The starting design was a nanobody (VHH) of 112 residues, modelled against a bacterial RelE/ParE family toxin from a type II toxin-antitoxin system.

Target sequence: MKILYSRHFIADLDGIADYIRLDNPPRAISFVEELRMVCREIIAVHPRIGRRRPELGADRRSFQTHGRVIYYNYDPKTEVLHFERILGRQNPTLE

Starting design: EVQLVESGGGLVQAGGSLRLSCVASGIDDNDHNMAWYRQPPGNERDWVATISSEETFYADSVKGRFTVSRDNAKNTLYLQMNSLEPEDTATYYCWDFDYAIWGQGTLVTVSS

Predicted starting complex, target first:
């Protein structure tokens, strides 16, 4: 299985860390680490765990965690997992 | 305000069964991603099973022996554990992905 993180996903994580860092710098680090562990140890182990989102694309899925939604694509033919965005629940379509 | 409380742990002989419960309080009735983890004595916390709106998923070490389920009307997550082995001895924790919270754990001891 090949795992890819889009530039937008990395920027989303950086934005989360920046927001938390204003009030709690150690938690900014641990929170982002928890999100990365969900990607690596939960979603990557079971790529079909997320709710299917066919309106966003044929292989698109979402997984709600930590008050946010991880949007990703999993192509079972190529076994490529691509993390695309991690957004707050009120803005699921922002890039 | 949101709390998870596990129960149902105890001492059981190898080959036996237990059913764990995790009662969530202070939550709305949304379709949450939830999981069971366990921490064997002196070891790290390991993933056991996840229930999502779409499917259930299991660690290889428990497939075919453990079943995760839930009753949304009671805000309760269950773990049915069959064919228990001494290696299943651990404190079992409930986790809610949406709130990012742990329960306090329930101890399961499996004797030979």
């Amino acid at each position: 299985m090949k795992i890819l993180y889009s530039r937008h996903f990395i920027a989303d994580l950086d934005g989360i860390a920046d927001y938390i860092r204003l009030d709690n710098p150690p938690r900014a680090i641990s929170f982002v680490e928890e999100l990365r562990m969900v990607c690596r140890e939960i979603i990557a182990v079971h790529p079909r765990i997320g709710r299917r989102r066919p309106e966003l694309g044929a292989d698109r899925r979402s997984f709600q965690t930590h008050g946010r939604v991880i949007y990703y694509n999993y192509d079972p033919k190529t076994e490529v997992l691509h993390f695309e965005r991690i957004l707050g629940r009120q803005n699921p379509t922002l890039e | 305000e949101v709390q998870l409380v596990e129960s149902g742990g105890g001492l059981v002989q190898a080959g036996g069964s237990l059913r764990l419960s995790c009662v969530a309080s202070g939550i709305d009735d949304n379709d949450h991603n939830m999981a069971w983890y366990r921490q064997p004595p002196g070891n790290e916390r390991d993933w056991v099973a996840t229930i999502s709106s779409e499917e259930t998923f299991y660690a290889d070490s428990v497939k075919g022996r453990f079943t995760v389920s839930r009753d949304n009307a009671k805000n309760t997550l269950y773990l049915q554990m069959n064919s228990l082995e001494p290696e299943d001895t651990a404190t079992y924790y409930c986790w809610d992905f949406d709130y990012a919270i742990w329960g306090q754990g329930t101890l399961v001891t499996v004797s030979s």

Residues are numbered sequentially along each chain, not by an antibody scheme. All structures and binding effects here were computed rather than measured, and could be mistaken.

The binder sat across a target strand and its neighbouring loops. In CDR3, Phe97 lay against the target's Val38, Ile42, Phe63 and Thr65, while the backbone of Phe97 and Asp98 hydrogen-bonded to target residues 65–67. Asp98 also bonded to the target's Gln64, and Ala100 rested on its His66. In CDR1, Asn33 touched the target's Phe63 and bonded to the Gln64 backbone. Thr50, Ser52 and Phe57 of CDR2, with framework Trp47, covered the target loop from His46 to Ile49.

## Design 1: N30R/S53Y

In summary, N30R/S53Y was a predicted improvement on the start. Binder position 30, in CDR1, had no lasting contact as either residue. In CDR2, Ser53 had only grazed the target's Arg51, whereas tyrosine lay against it. An aromatic ring suits arginine's long, flat-ended side chain, making this the likelier contributor, though neither substitution was tested alone. Both were carried forward.

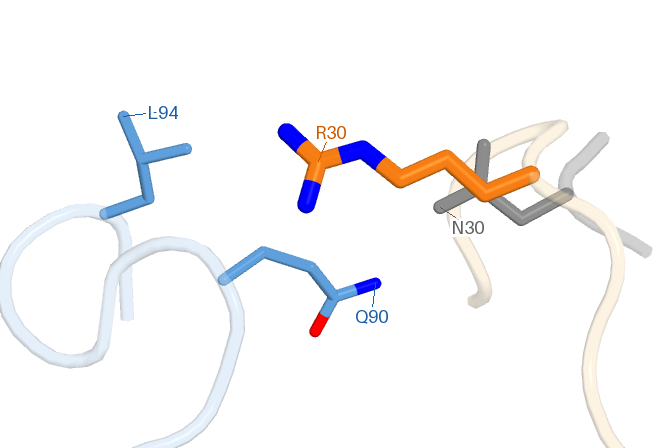
N30R is shown near the target's Gln90 and Leu94, with the old side chain gray, the new one orange and target residues blue. The close-ups each come from a single predicted structure, whose polar contacts are dashed; the text follows the consensus of the predictions, so the two can differ.

## Design 2: S52A/D98E

The S52A/D98E variant had higher predicted affinity than the best design so far. Ala52 still touched the target's Ile49, without serine's hydrogen bond to its backbone. The longer Glu98 gave up the bond to the target's Gln64, reached Arg89 for a salt bridge, and paired its backbone with His66 as well as Gly67. The binder's Tyr53 also gained contact with Gly50 and a hydrogen bond to the Gln64 backbone. Both substitutions were kept.

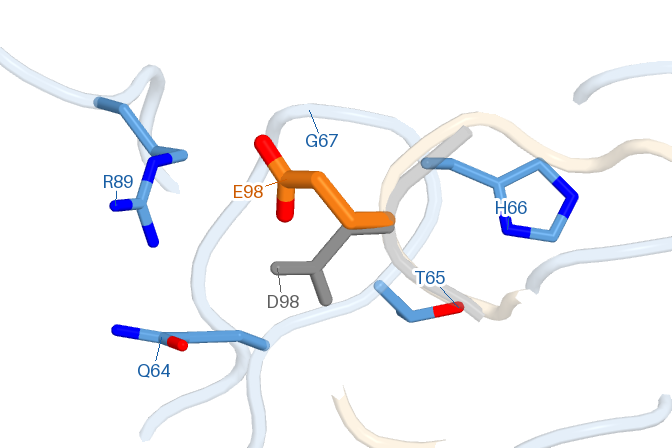
D98E is shown with target residues Gln64 to Gly67 and Arg89.

## Design 3: D28T/E98A

There was reason to expect much weaker binding from D28T/E98A. The complex could not be modelled reliably. Asp28 in CDR1 had made no stable contact, while alanine at 98 removed the charge that had paired with the target's Arg89. Their separate effects were unknown, and neither was kept.

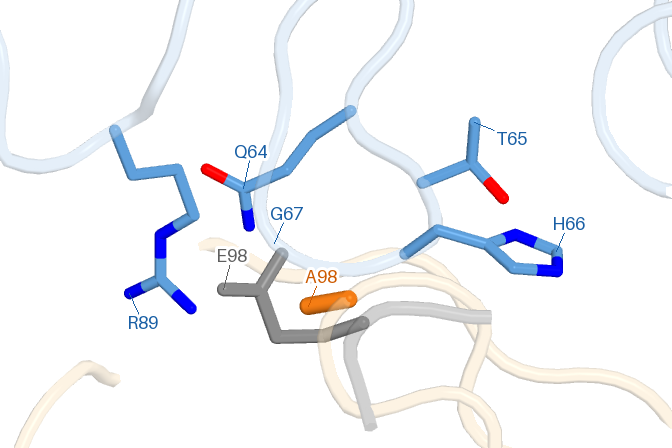
E98A is shown with target residues Gln64 to Gly67 and Arg89.

## Design 4: I27T

The predicted verdict on I27T was a roughly equivalent binder. Neither isoleucine nor the smaller, more polar threonine engaged the target steadily from this CDR1 position, which probably explained the indifference. The best design so far stood.

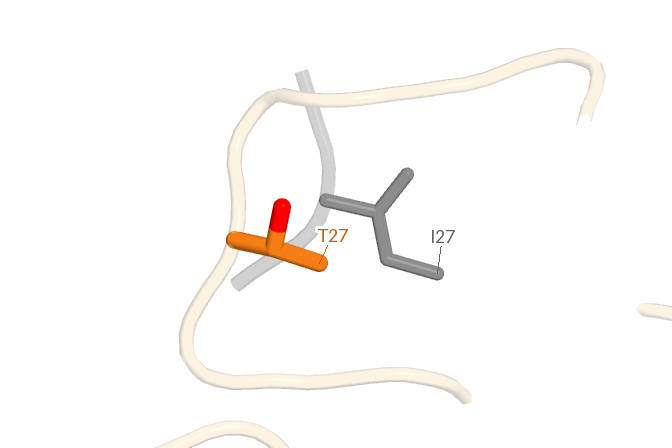
I27T is shown, with no target residue near enough to draw.

## Design 5: F57P/Y58D/E98T

Introducing F57P/Y58D/E98T was predicted to lower binding sharply. Pro57 still met the target's His46 and Ile49, but proline offers less surface than phenylalanine and constrains the backbone. Asp58 lost tyrosine's faint touch on His46. Thr98 kept its backbone bonds and hydrogen-bonded to the target's Gln64, but could not form a salt bridge with Arg89. New contacts elsewhere, including a salt bridge from the binder's Asp31 to Arg51, did not compensate. The set was dropped.

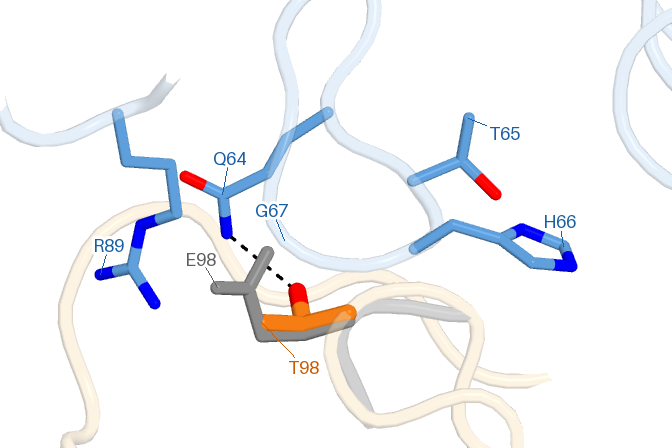
E98T is shown with target residues Gln64 to Gly67 and Arg89.

## Design 6: A52S/E98N

As a result of A52S/E98N, predicted affinity was lost. Ser52 regained its hydrogen bond to the target's Ile49 backbone. Neutral Asn98 touched Gln64 but lost the Arg89 salt bridge and the backbone bond to His66, and the binder's Tyr53 let go of Gly50 and Gln64. This undid much of what design 2 had gained, and both substitutions were discarded.

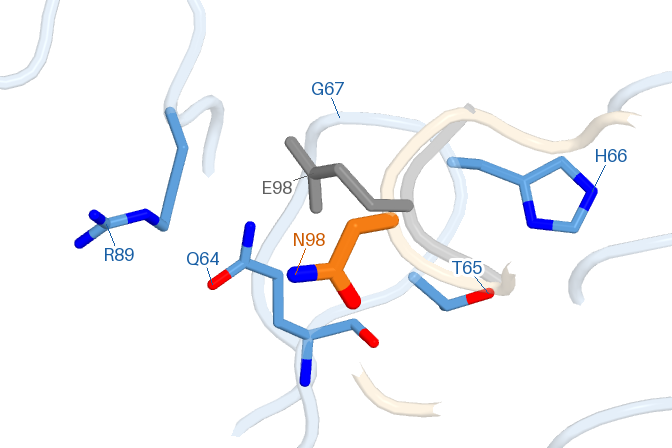
E98N is shown with target residues Gln64 to Gly67 and Arg89.

## Design 7: N33S/F97M

N33S/F97M amounted to a large predicted setback. No dependable binding position emerged. Serine shortened the side chain that had touched the target's Phe63 and bonded to Gln64. Flexible methionine replaced the rigid ring lying among the target's Val38, Ile42, Phe63 and Thr65, and may have filled that hydrophobic patch poorly. Neither substitution was isolated or kept.

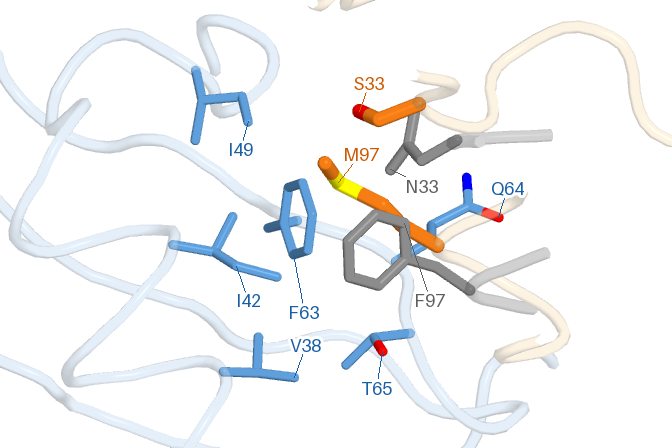
F97M and N33S are shown with the target's Val38, Ile42, Ile49 and Phe63 to Thr65.

## Design 8: I27T/N33A/E98A

For I27T/N33A/E98A, predicted affinity was far higher than for the best design so far. Thr27 again made no stable contact. Ala33 stayed against the target's Phe63 without asparagine's hydrogen bond. Ala98 lost the Arg89 salt bridge but lay against Gln64 and kept its backbone bonds to His66 and Gly67. Elsewhere Phe97 left the target's Thr65, and the binder's Asp29, Asp31 and Glu54 formed salt bridges with Arg89, Arg51 and Arg52 respectively.

The smaller side chains may have let the loops settle closer to these arginines. E98A had also been in design 3, so its effect evidently depended on its companions. All three substitutions were carried forward.

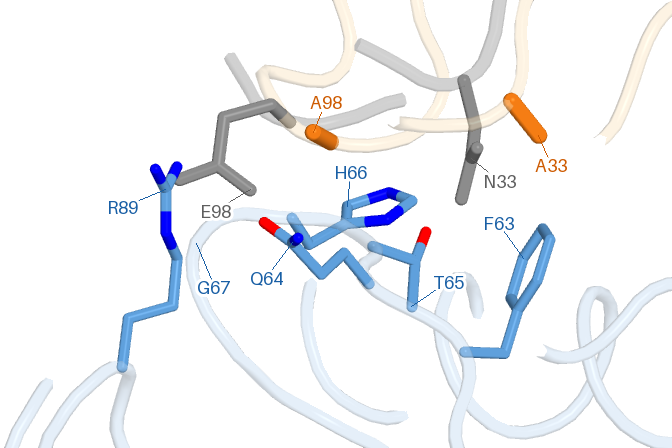
E98A and N33A are shown with target residues Phe63 to Gly67 and Arg89.

## Design 9: Y53Q/A98V

Y53Q/A98V was expected to make binding much weaker. The model gave no trustworthy complex. Glutamine removed the ring that had covered the target's Gly50 and Arg51, and branched valine added bulk beside the backbone bonds to His66 and Gly67. Either could have been responsible, and both were dropped.

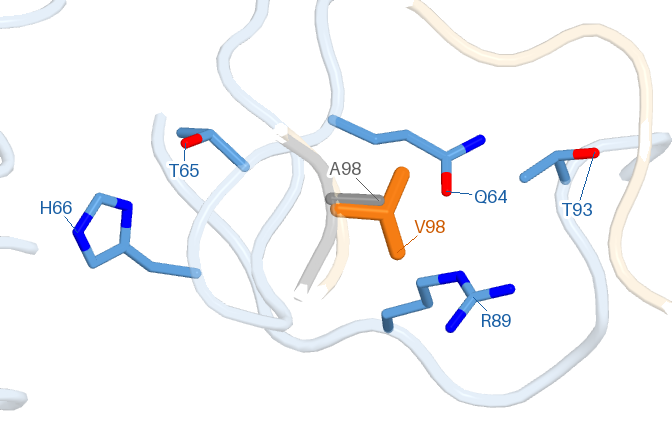
A98V is shown with the target's Gln64 to His66, Arg89 and Thr93.

## Design 10: D29I

The modelled verdict on D29I was an improved binder. Asp29 in CDR1 had formed a salt bridge with the target's Arg89, while isoleucine made no lasting contact. The contacts did not explain the gain, but that bridge was evidently dispensable. This became the best design so far.

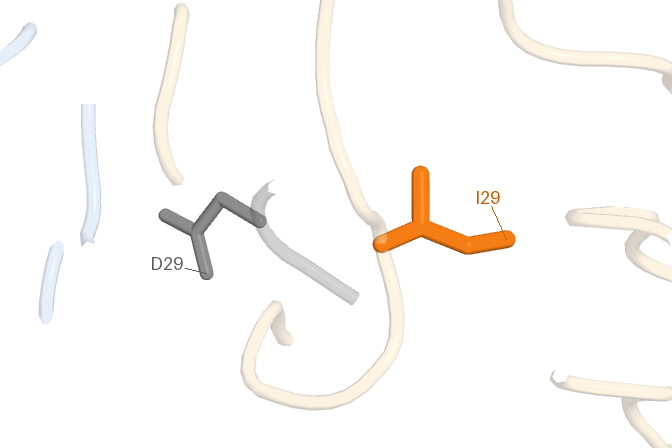
D29I is shown with the old binder laid onto the new pose and no target residue near enough to draw.

## Design 11: A33T/E54L/F97L

Introducing A33T/E54L/F97L lowered predicted binding greatly. The binder could not be placed with confidence. Threonine added bulk against the target's Phe63, Leu54 removed an acid beside Arg52, and Leu97 took away the ring spanning Ile42 and Phe63. Each was a plausible cause, and none was kept.

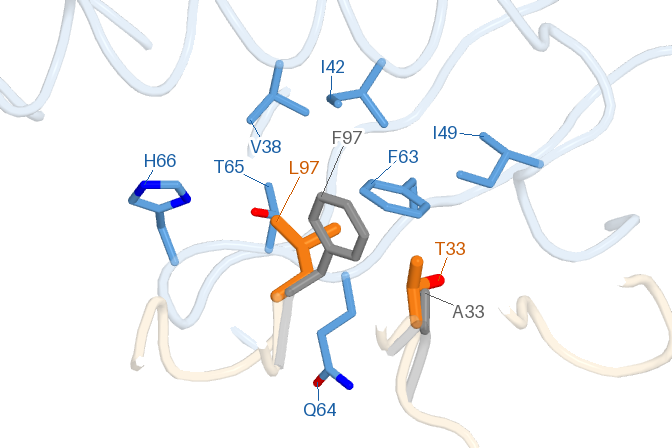
F97L and A33T are shown on the earlier design's pose, with the target's Val38, Ile42, Ile49 and Phe63 to His66.

## Design 12: T27H/Y99E/A100L

With T27H/Y99E/A100L, much predicted affinity was lost. His27 stayed clear of the target. In CDR3, Glu99 traded tyrosine's slight touch on the target's His66 for a salt bridge with Arg89, and Leu100 rested on His66 as alanine had. However, binder residues 97 and 98 lost their backbone bonds to His66, and Tyr53 its bond to Gln64. The altered CDR3 may have shifted out of register, at a cost the salt bridge could not repay. The set was dropped.

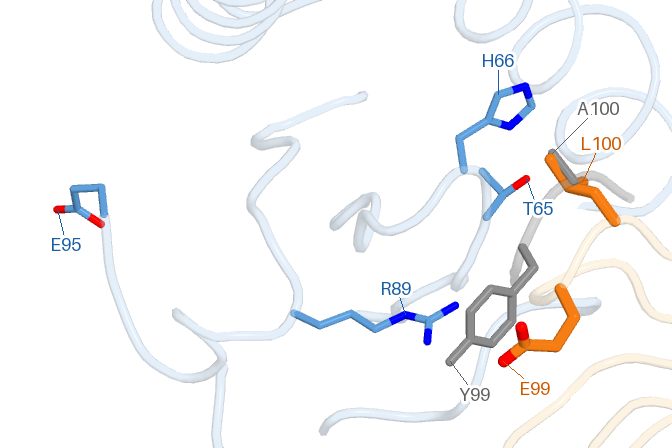
Y99E and A100L are shown with the target's Thr65, His66, Arg89 and Glu95.

## Design 13: T27V/F57H

Overall, T27V/F57H was a major predicted setback. Val27 made no stable contact. His57 still lay against the target's His46 and Ile49 and added a hydrogen bond to His46. The binder's Glu55 picked up Ile49, but Trp47 lost His46 and Glu54 lost Arg52. The more polar ring at 57 was the likelier cause, as this patch seemed to suit hydrophobic cover. Neither substitution was kept.

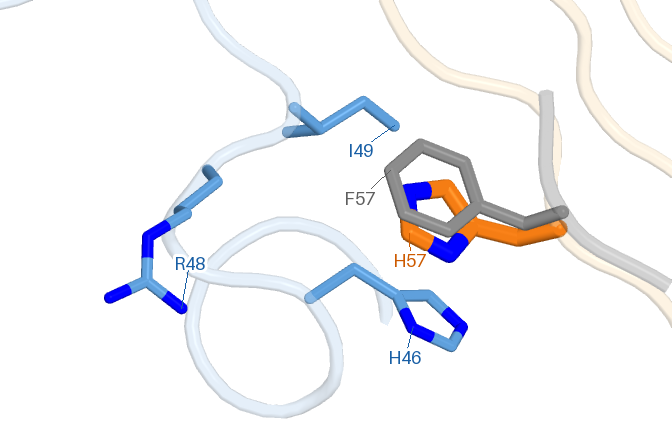
F57H is shown with the target's His46, Arg48 and Ile49.

## Design 14: Y53D/E55D

The Y53D/E55D variant had far lower predicted affinity than the best design so far. Its placement on the target was unreliable. Tyr53 had covered the target's Gly50, Arg51 and Phe63 and bonded to the Gln64 backbone, a span too great for aspartate. Asp55 shortened the side chain that had touched Arg48. Negative charge near arginines was apparently no replacement for shape and reach, and both substitutions were dropped.

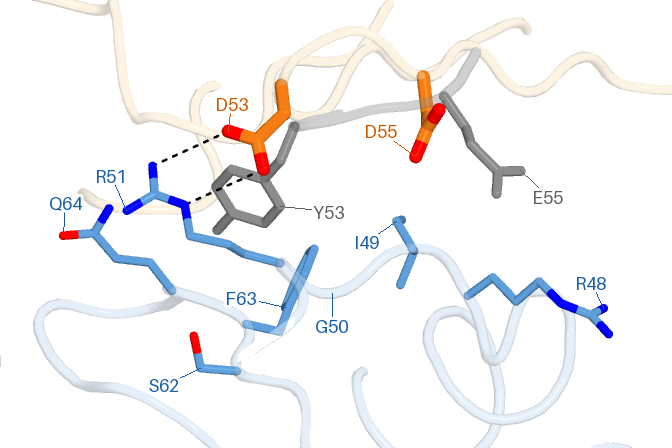
Y53D and E55D are shown with target residues Arg48 to Arg51 and Ser62 to Gln64.

## Design 15: H32N/E54P

There were grounds to expect much weaker binding with H32N/E54P. No convincing complex was obtained. His32 in CDR1 had only brushed the target's Gln64, while Glu54 had lain against Arg52. Proline removed that acid and may have distorted the CDR2 turn next to Tyr53, although a structural role for His32 could not be excluded. Neither substitution was kept.

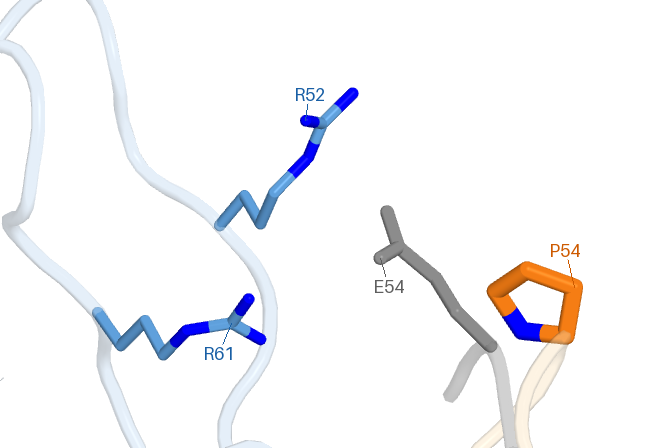
E54P is shown with the target's Arg52 and Arg61.

## Design 16: Y53F

The predicted verdict on Y53F was a badly impaired binder. Phenylalanine lacks only tyrosine's hydroxyl. The ring stayed on the target's Gly50 and Arg51 and picked up Ile49, but lost Phe63 and the hydrogen bond to the Gln64 backbone. This lone substitution suggested that the hydroxyl anchored the ring across the site. Tyr53 was retained.

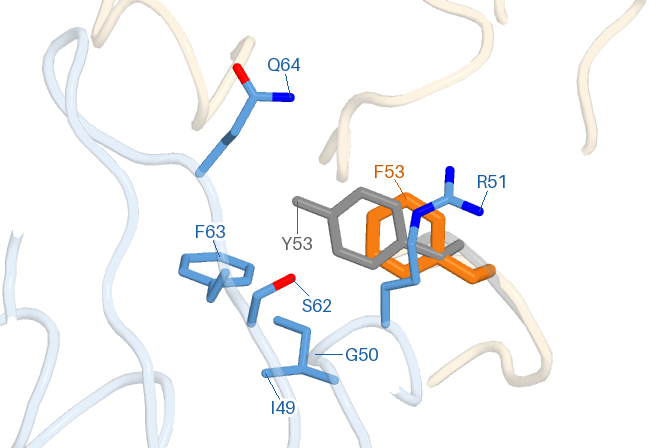
Y53F is shown with target residues Ile49 to Arg51 and Ser62 to Gln64.

## Design 17: D31E/F57D

Introducing D31E/F57D was expected to lower binding steeply. The model could not settle on a bound arrangement. Glu31 kept the charge that had paired with the target's Arg51, but on a longer side chain. Asp57 put a small, charged group where a ring had covered His46 and Ile49, probably the more disruptive change. Both were dropped.

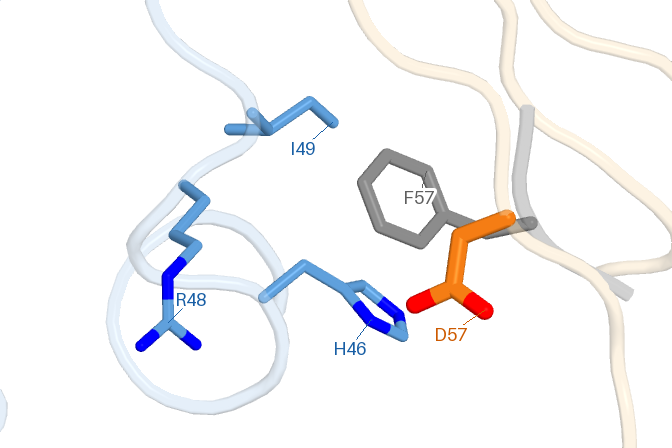
F57D is shown with the target's His46, Arg48 and Ile49.

## Design 18: A98E

As a result of A98E, predicted affinity fell a long way. Glutamate kept the backbone bonds, restored the salt bridge with the target's Arg89 and hydrogen-bonded to Gln64. Yet in CDR2, the binder's Glu54 lost Arg52 and Glu55 lost Arg48. Glutamate had been part of a gain in design 2, but in this background it may have shifted the binder at the expense of CDR2. Ala98 stayed.

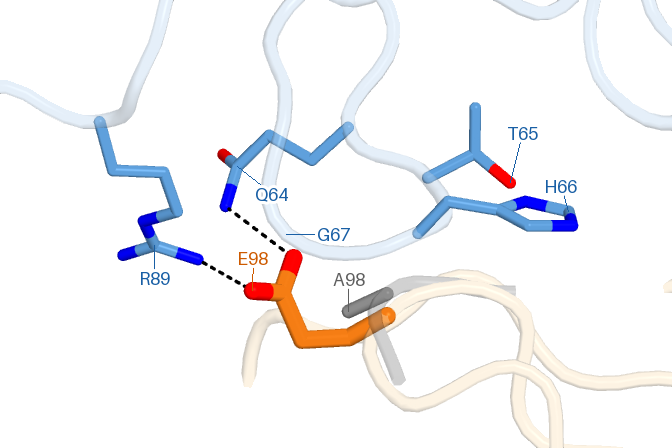
A98E is shown with target residues Gln64 to Gly67 and Arg89.

## Design 19: T27R/E54D/F97L

In summary, T27R/E54D/F97L was a severe predicted setback. Arg27 formed a salt bridge with the target's Glu95, but the shorter Asp54 no longer held Arg52. Leu97 still touched Ile42 and Phe63 but lost its backbone bond to His66. The binder's Trp95 gained contact with Ile42, while Tyr53 lost its bond to Gln64. Loosening of both CDR2 and CDR3 probably outweighed the new contacts, and the set was dropped.

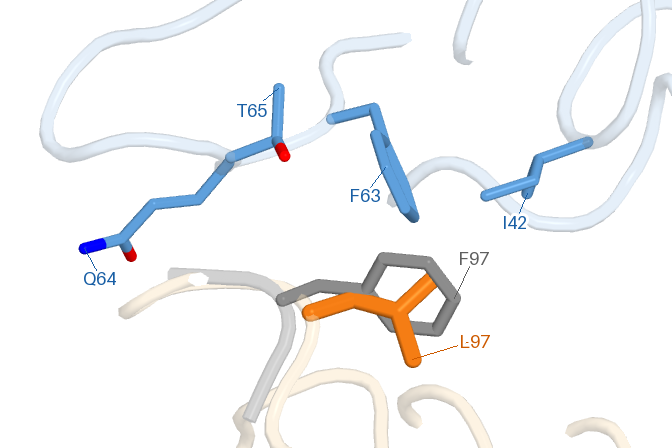
F97L is shown with the target's Ile42 and Phe63 to Thr65.

## The final design

The best overall was design 10, carrying I27T/D29I/N30R/N33A/S52A/S53Y/D98A relative to the start. Its predicted binding was far better, and its interface was modelled with confidence.

Final sequence: EVQLVESGGGLVQAGGSLRLSCVASGTDIRDHAMAWYRQPPGNERDWVATIAYEETFYADSVKGRFTVSRDNAKNTLYLQMNSLEPEDTATYYCWDFAYAIWGQGTLVTVSS

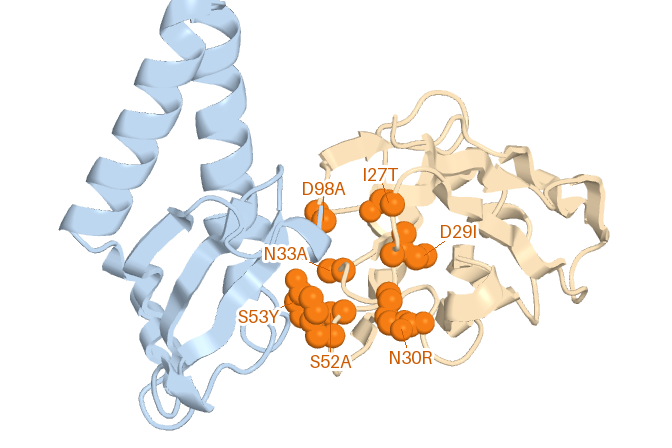
The whole final complex is shown with the target pale blue, the binder pale orange and the side chains that differ from the start as orange spheres.

## What the target wants

The predictions favored tyrosine at binder position 53, with its ring over the target's Gly50, Arg51 and Phe63 and its hydroxyl available to the Gln64 backbone. They also favored phenylalanine at 97, against Ile42 and Phe63, and at 57, against His46 and Ile49. Every design replacing either phenylalanine fared far worse, though always with other substitutions present.

Around these rings, the favored design had alanines at 33, 52, 98 and 100, with the CDR3 backbone bonded to the target's Thr65, His66 and Gly67. Its acidic Asp31, Glu54 and Glu55 faced the target's Arg51, Arg52 and Arg48.

The predictions argued against polar residues or proline at 57, shortening or removing the acid at 54, and enlarging Ala98 once the other loops had settled. Salt bridges to the target's Arg89 were dispensable, and added bonds did not pay when they came with losses along the CDR3 backbone or in CDR2.